# Side-chain edits in a minibinder against ribosomal protein L18e

The target was 50S ribosomal protein L18e from the DPANN group.

Target sequence: MNEISKTTLKKRSKNKTAPELVETISLALKNPAWLSVTKILSGPTRSFSAINLDNIDSKTKAGDTVLIPGKVLSKGELTKKLRIVALSFSEKVKEKVKESKSELVTILEEIKKNPKFEGIKLITNTK

Starting binder sequence: SLIMEVERMLSQAKTMDEFYDIADEVLRMIFEGPVSREEREEAIALIFKYRRIVEEREAAAAQ

Here is the predicted structure of the unmutated complex.
Amino acid sequence: MNEISKTTLKKRSKNKTAPELVETISLALKNPAWLSVTKILSGPTRSFSAINLDNIDSKTKAGDTVLIPGKVLSKGELTKKLRIVALSFSEKVKEKVKESKSELVTILEEIKKNPKFEGIKLITNTK
Amino acid sequence: SLIMEVERMLSQAKTMDEFYDIADEVLRMIFEGPVSREEREEAIALIFKYRRIVEEREAAAAQ
């Protein structure tokens, strides 16, 4: 087994969230201020964060922009207006944030708007 | 092997622009292609290794 052709590689894998994750990592890699996020997202999935709304709410002030390198989960409530940046959001999170008028943004979108990583509070499971 | 091919590709970059183009191809190979978790992790480590190498070369050449 010596080399893998480009054709073989393309035929094997096609999918789903992988292209969006690849696009996110690629763009983050080009923006040095996002290096710590880049390293998390390019690493093993078990290193991604999974953080509930009540934990986000307890660590934030109204108007904050926070980034979770991973998934936002729906336990608890938000009591204030936030901009929440993450890789993905559960469907229930999308419904719950309408009441606090919080904004949900993907990491890919945020890198495009904010390549210098300014004003973002990073929240991880490990702190 | 895949890891030898990835390192060969990354070692060709002389500028950061070239590095980003090659890294994009490597990322596509390892996330879209038939690779093991260990191979993906090794390729990612090589991306960061060569990012530093190319960045340092570019900084030195600018002085």
């Amino acid at each position: 087994m010596n080399e893998i052709s480009k054709t073989t590689l393309k035929k094997r894998s096609k999918n789903k969230t992988a292209p969006e994750l690849v696009e996110t990592i690629s763009l983050a890699l080009k923006n040095p201020a996002w290096l710590s996020v880049t390293k998390i997202l390019s690493g093993p999935t078990r290193s991604f964060s999974a953080i509930n709304l009540d934990n986000i709410d307890s660590k934030t002030k109204a108007g904050d922009t926070v980034l979770i390198p991973g998934k936002v989960l729906s336990k608890g409530e938000l009591t204030k207006k936030l901009r929440i940046v993450a890789l993905s959001f559960s469907e229930k999170v999308k419904e719950k944030v309408k009441e606090s008028k919080s904004e949900l943004v993907t990491i890919l979108e945020e890198i495009k708007k904010n390549p210098k990583f300014e004003g973002i509070k990073l929240i991880t499971n490990t702190k | 092997s895949l890891i030898m091919e990835v390192e060969r590709m990354l070692s060709q970059a002389k500028t950061m622009d070239e590095f980003y183009d090659i890294a994009d191809e490597v990322l596509r190979m390892i996330f879209e292609g038939p690779v093991s978790r260990e191979e993906r992790e090794e390729a990612i480590a090589l991306i960061f290794k060569y990012r530093r190498i190319v960045e340092e070369r570019e900084a030195a050449a600018a002085q």

All structures and outcomes below are computational predictions, and none was confirmed by experiment.

## 1. Tyr20Val

Tyr20, in the binder's second helix, lay against target Leu29 and Lys30. The Tyr20Val form was predicted to grip the target about as tightly as the starting design, which was retained.

Valine reached only Lys30. The binder shifted, losing the salt bridge from its Asp24 to target Lys30 but gaining contacts with target Val22, Ser26 and Leu29, which may have offset the losses.

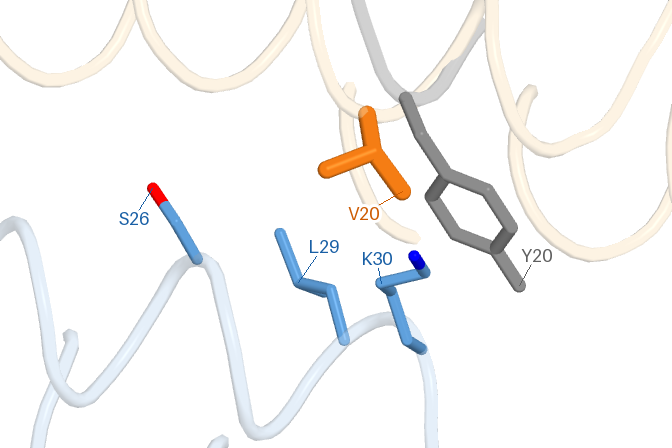
Tyr20Val near target Ser26, Leu29 and Lys30, with the old side chain in gray, the new one in orange and target residues in blue. Throughout, dashed lines are the polar contacts of just the one model drawn; the text goes by what most predictions agree on, which may be fewer bonds.

## 2. Phe31Glu

Binder Phe31, further along helix 2, covered target Leu21, Val22 and Ile25. The model estimated that Phe31Glu diminished binding, and the edit was dropped.

The binder moved, and glutamate touched only Val22. A charged side chain was probably a poor substitute for a broad ring on this hydrophobic patch.

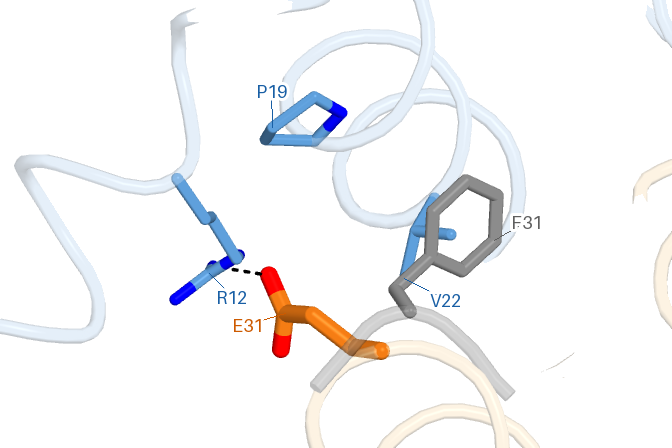
Phe31Glu with target Arg12, Pro19 and Val22, the old binder superimposed on the new pose.

## 3. Asp24Tyr

Asp24, in binder helix 2, formed a hydrogen bond with target Ser26 and a salt bridge with target Lys30. Asp24Tyr left the design a stronger predicted binder, and this became the best design so far.

Tyrosine gave up both interactions, instead resting on target Val22 and Glu23 and hydrogen-bonding to Glu23. In the adjusted pose, binder Phe31 also reached target Ser42, and binder Phe48 reached target Leu29. The added packing likely outweighed the salt bridge, since such pairs often contribute little when exposed to water.

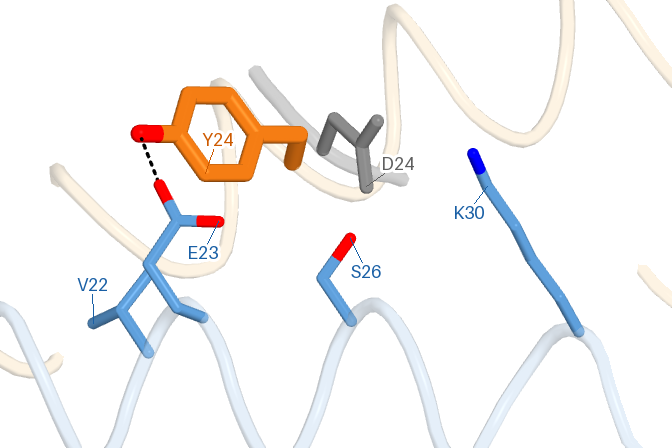
Asp24Tyr beside target Val22, Glu23, Ser26 and Lys30.

## 4. Leu27Gln

Binder Leu27, in helix 2, sat against target Val22, Ile25 and Ser26. For complex formation, the predicted consequence of Leu27Gln was a large loss, so leucine stayed.

The model could not place this variant reliably, leaving its contacts unknown. Glutamine is similar in size to leucine, but its polar amide presumably fitted badly against the target's valine and isoleucine.

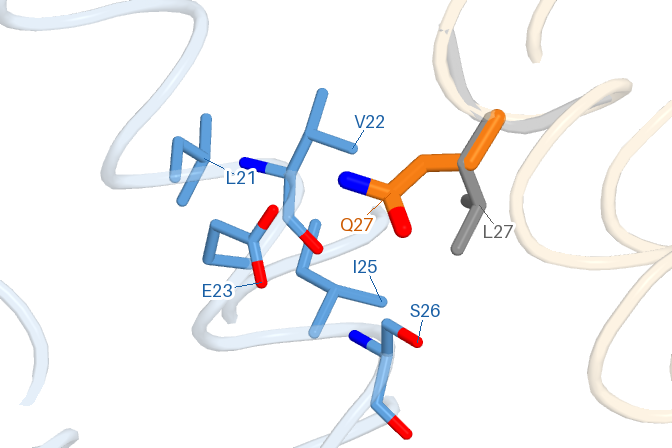
Leu27Gln superimposed on the earlier design's pose, with target Leu21, Val22, Glu23, Ile25 and Ser26.

## 5. Glu32Phe

Glu32, in binder helix 2, only grazed target Ala18, Pro19 and Val22. The Glu32Phe form was expected to hold the target about as tightly as the best design so far, and it was not adopted.

The ring settled onto all three residues, and binder Tyr24 gained contact with target Ser26, while binder Phe31 lost target Ser42. Either these changes cancelled or extra packing at this edge was worth little.

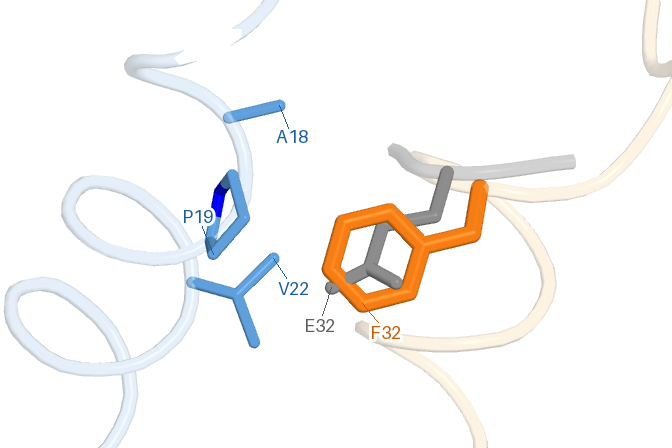
Edit Glu32Phe and target Ala18, Pro19 and Val22.

## 6. Phe31Val

In the best design so far, binder Phe31 spanned target Leu21, Val22, Ile25 and Ser42. By the model's estimate, Phe31Val sharply diminished binding, and it was discarded.

The pose changed, and valine kept only Val22. Being hydrophobic was apparently not enough, as the short, branched side chain could not cover the same surface.

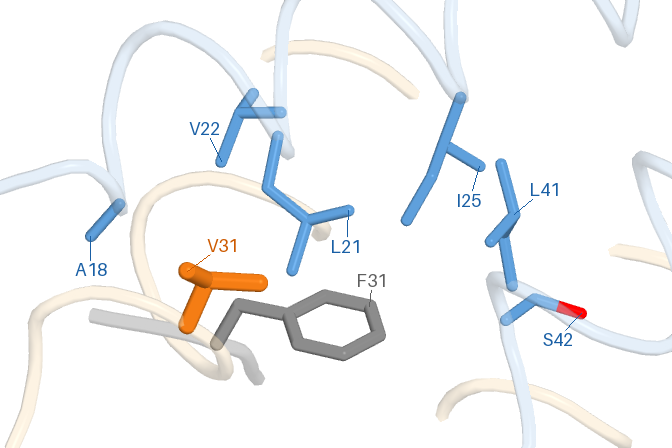
Phe31Val among target Ala18, Leu21, Val22, Ile25, Leu41 and Ser42.

## 7. Ile47Gln

Ile47, in the binder's third helix, contacted target Leu29. Ile47Gln made the design a much weaker predicted binder and was not kept.

Glutamine still touched Leu29, so the contacts alone did not explain the loss. Burying an amide against leucine may have been costly, or isoleucine may have helped hold the binder's helices together.

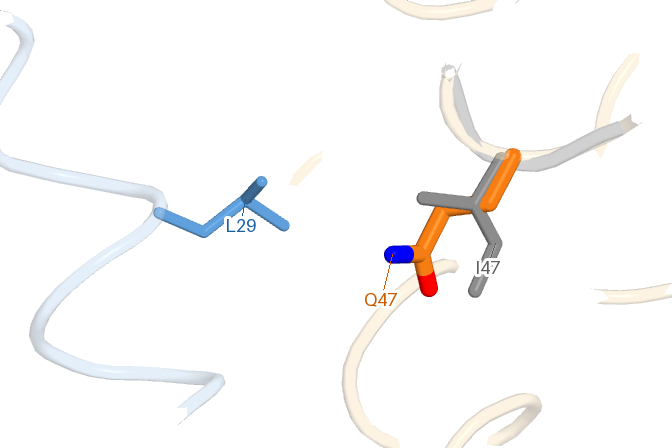
Ile47Gln and target Leu29, with the old binder overlaid on the new pose.

## 8. Arg37Tyr

Arg37, in binder helix 3, lay close to another positive charge, target Arg46. Arg37Tyr made essentially no difference to predicted complex formation, and arginine was retained.

Tyrosine removed the like-charge pairing but found no consistent partner on the target. Any repulsion had probably been mild, since flexible arginine side chains can turn toward water.

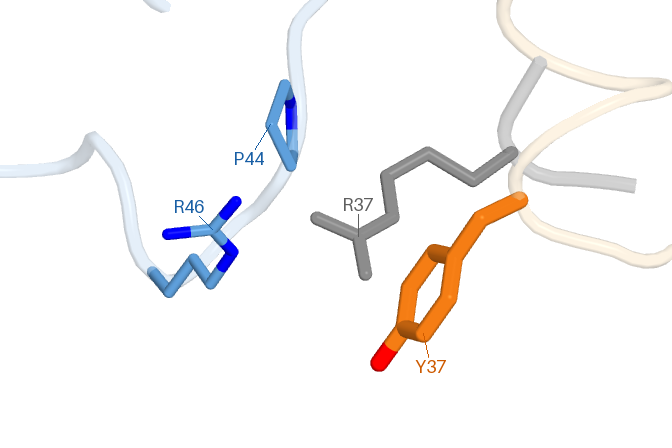
Arg37Tyr near target Pro44 and Arg46.

## 9. Phe48Lys

Binder Phe48, in helix 3, nestled among target Leu29, Leu35, Thr38 and Lys39. The Phe48Lys form was predicted to grip the target far less tightly and was set aside.

No dependable binding arrangement emerged. The likely cause was loss of the ring that filled this site, perhaps compounded by a new positive charge near target Lys39.

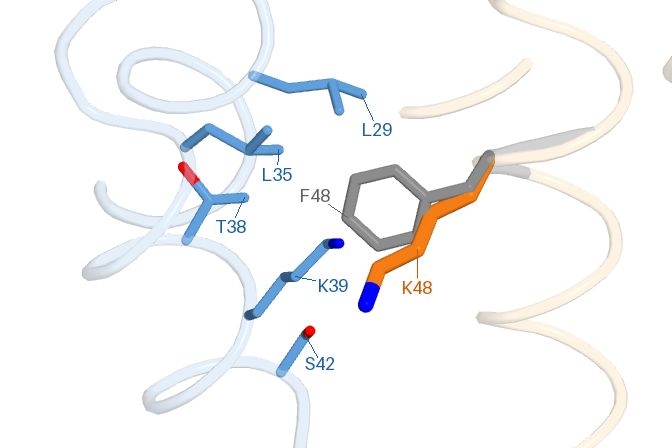
Phe48Lys overlaid on the earlier design's pose, with target Leu29, Leu35, Thr38, Lys39 and Ser42.

## 10. Ile44Glu

Ile44, one turn before Phe48 in binder helix 3, rested on target Ser42. The model estimated that Ile44Glu greatly reduced binding, so isoleucine stayed.

The variant's position on the target was uncertain. Although its partner was a serine, isoleucine probably occupied a sheltered spot where a polar group would pay heavily for shedding water.

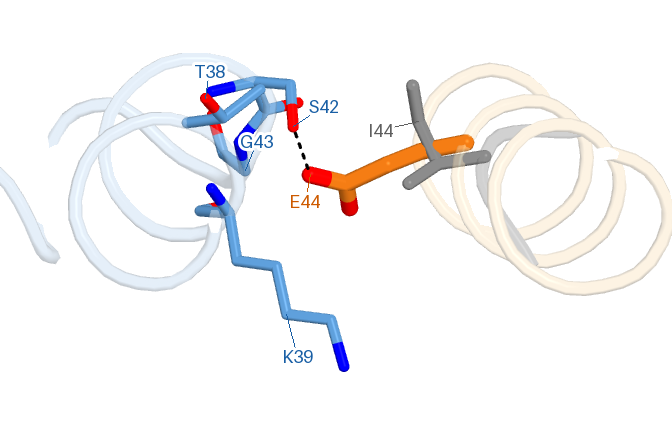
Ile44Glu with target Thr38, Lys39, Ser42 and Gly43.

## 11. Leu27Tyr

This edit returned to binder Leu27, which touched target Val22, Ile25 and Ser26. Leu27Tyr left the design a far weaker binder in the prediction, and it was not carried forward.

Tyrosine kept Ile25 and reached target Ser42, forming a hydrogen bond there, but lost Val22 and Ser26. Binder Tyr24 also lost its packing and hydrogen bond with target Glu23, while gaining Ser26. Together with the glutamine result, this suggested a site needing both the size and the nonpolar character of leucine.

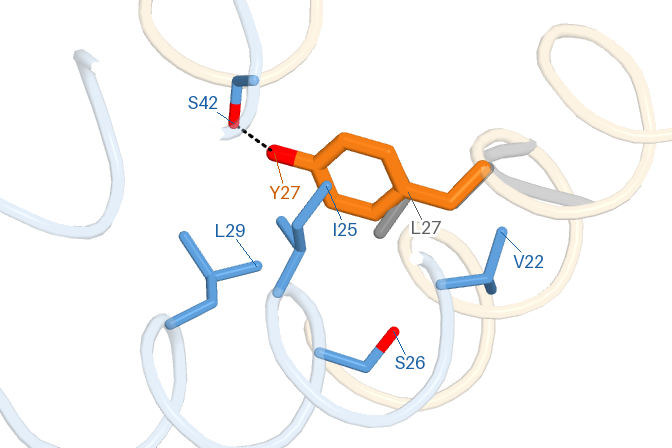
Leu27Tyr with target Val22, Ile25, Ser26, Leu29 and Ser42, the old binder aligned to the new pose.

## 12. Ile44Gln

Here binder Ile44, which lay against target Ser42, was replaced by an uncharged polar residue. The computed consequence of Ile44Gln for complex formation was a loss, and the edit was dropped.

Glutamine kept the packing and formed hydrogen bonds to Ser42 and the backbone of target Lys39. These bonds may only have replaced those the amide made with water, without making up for isoleucine's hydrophobic surface. The loss was smaller than with glutamate, consistent with an additional cost for burying charge.

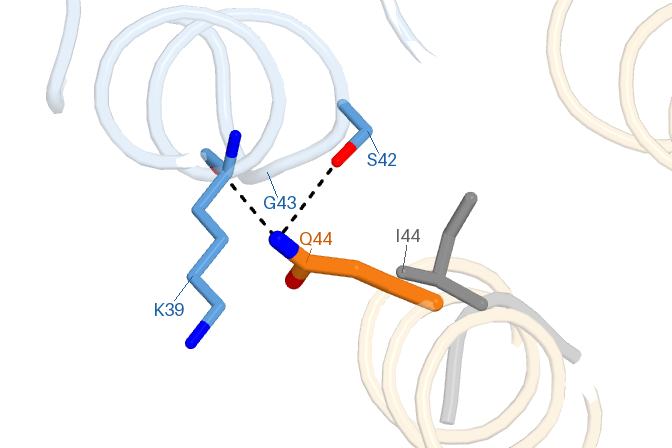
Ile44Gln beside target Lys39, Ser42 and Gly43.

## 13. Phe31Leu

Binder Phe31, in contact with target Leu21, Val22, Ile25 and Ser42, was next changed to leucine. The Phe31Leu form was expected to hold the target less tightly, and phenylalanine was kept.

Leucine retained Leu21 and Val22 but missed Ile25 and Ser42, and the penalty was smaller than with valine. All three replacements at this position lost Ile25, suggesting that the ring's reach mattered. The contacts did not explain why glutamate, tested in the starting design, had cost less than valine.

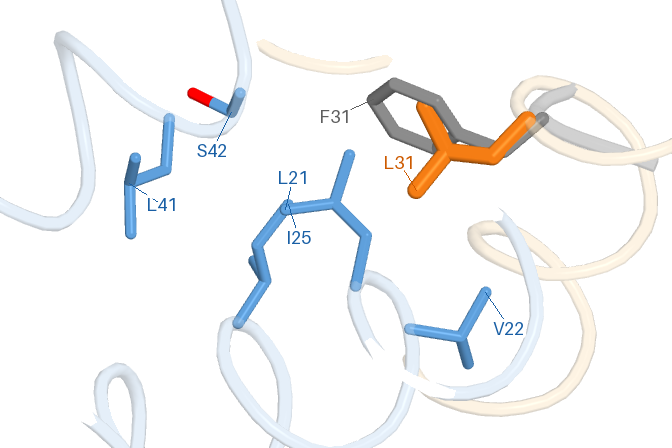
Edit Phe31Leu and target Leu21, Val22, Ile25, Leu41 and Ser42.

## 14. Arg51Ile

Arg51, in binder helix 3, leaned on target Leu29 and hydrogen-bonded to its backbone. The model estimated that Arg51Ile boosted binding, and this design, which also carried Tyr24, became the best design so far.

Isoleucine lost the hydrogen bond and only brushed Leu29, so direct contacts did not account for the gain. Removing a positive charge facing a lysine-rich target may have helped, as might better packing within the binder.

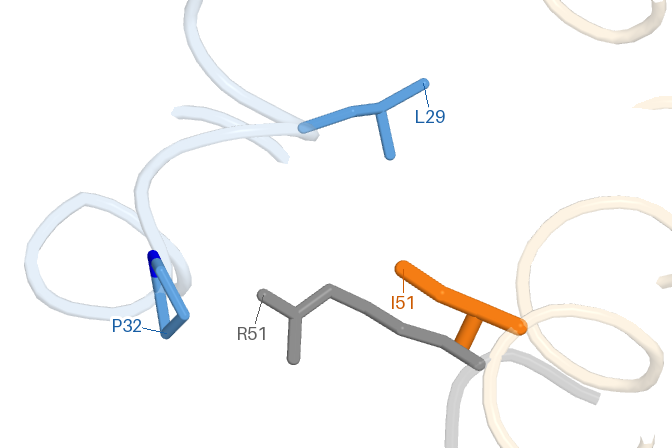
Arg51Ile near target Leu29 and Pro32.

## 15. Phe48Ile

Binder Phe48 still bridged target Leu29, Leu35, Thr38 and Lys39. Phe48Ile made the design a much weaker predicted binder and was discarded.

Isoleucine touched only Lys39, and the binder shifted, bringing its Arg37 against target Pro44. Since both lysine and isoleucine caused large losses, this site appeared to need the breadth of an aromatic ring as well as a nonpolar surface.

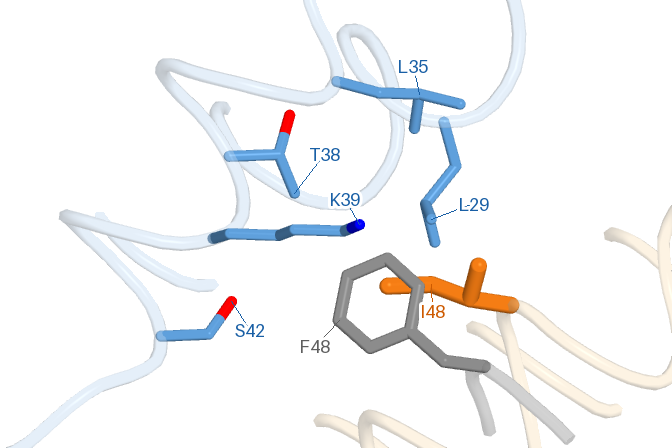
Phe48Ile among target Leu29, Leu35, Thr38, Lys39 and Ser42.

## 16. Ile44Gln with Ile51 present

Binder Ile44, still resting on target Ser42, was again changed to glutamine, now in the design carrying Ile51. The predicted effect on complex formation was a large loss, and the edit was not kept.

This time the model found no reliable placement. The result again pointed to a preference for a nonpolar residue here. The steeper loss might reflect the absence of Arg51's anchoring hydrogen bond, although no contacts were available to support that explanation.

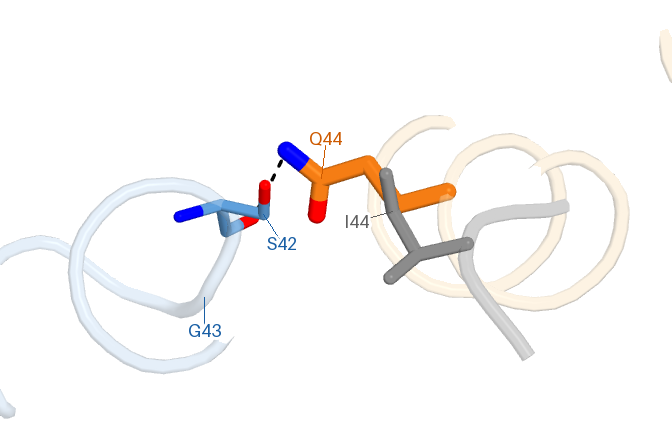
Ile44Gln with target Ser42 and Gly43.

## The best design and what the target favors

The best design overall carried Asp24Tyr and Arg51Ile. It was predicted to bind far better than the starting design, with a confidently modelled interface.

Final binder sequence: SLIMEVERMLSQAKTMDEFYDIAYEVLRMIFEGPVSREEREEAIALIFKYIRIVEEREAAAAQ

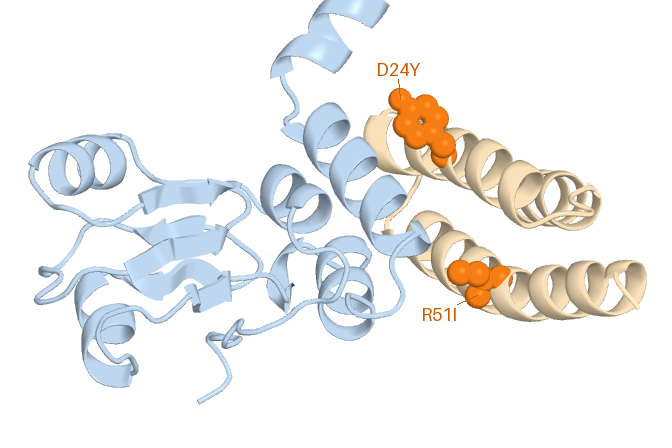
The whole final complex, with the target in pale blue, the binder in pale orange and the side chains changed by Asp24Tyr and Arg51Ile as orange spheres.

The predictions favored a hydrophobic face on binder helices 2 and 3, matched closely in shape to the target. Positions 31 and 48 did best with phenylalanine, the first covering target Leu21, Val22, Ile25 and Ser42, and the second target Leu29, Leu35, Thr38 and Lys39. Position 27 favored leucine against target Val22, Ile25 and Ser26, while positions 44 and 47 favored isoleucine against target Ser42 and Leu29, respectively.

Around this core, tyrosine was preferred to aspartate at binder position 24, beside target Val22 and Glu23, and isoleucine was preferred to arginine at position 51. Binder positions 20, 32 and 37 each tolerated the one replacement tried.

The predictions argued against polar or charged residues in the core, smaller side chains in place of either phenylalanine, and a bulky tyrosine at position 27. New hydrogen bonds did not compensate for a poorer hydrophobic fit, whereas both retained edits gave up an existing polar interaction and still improved predicted binding.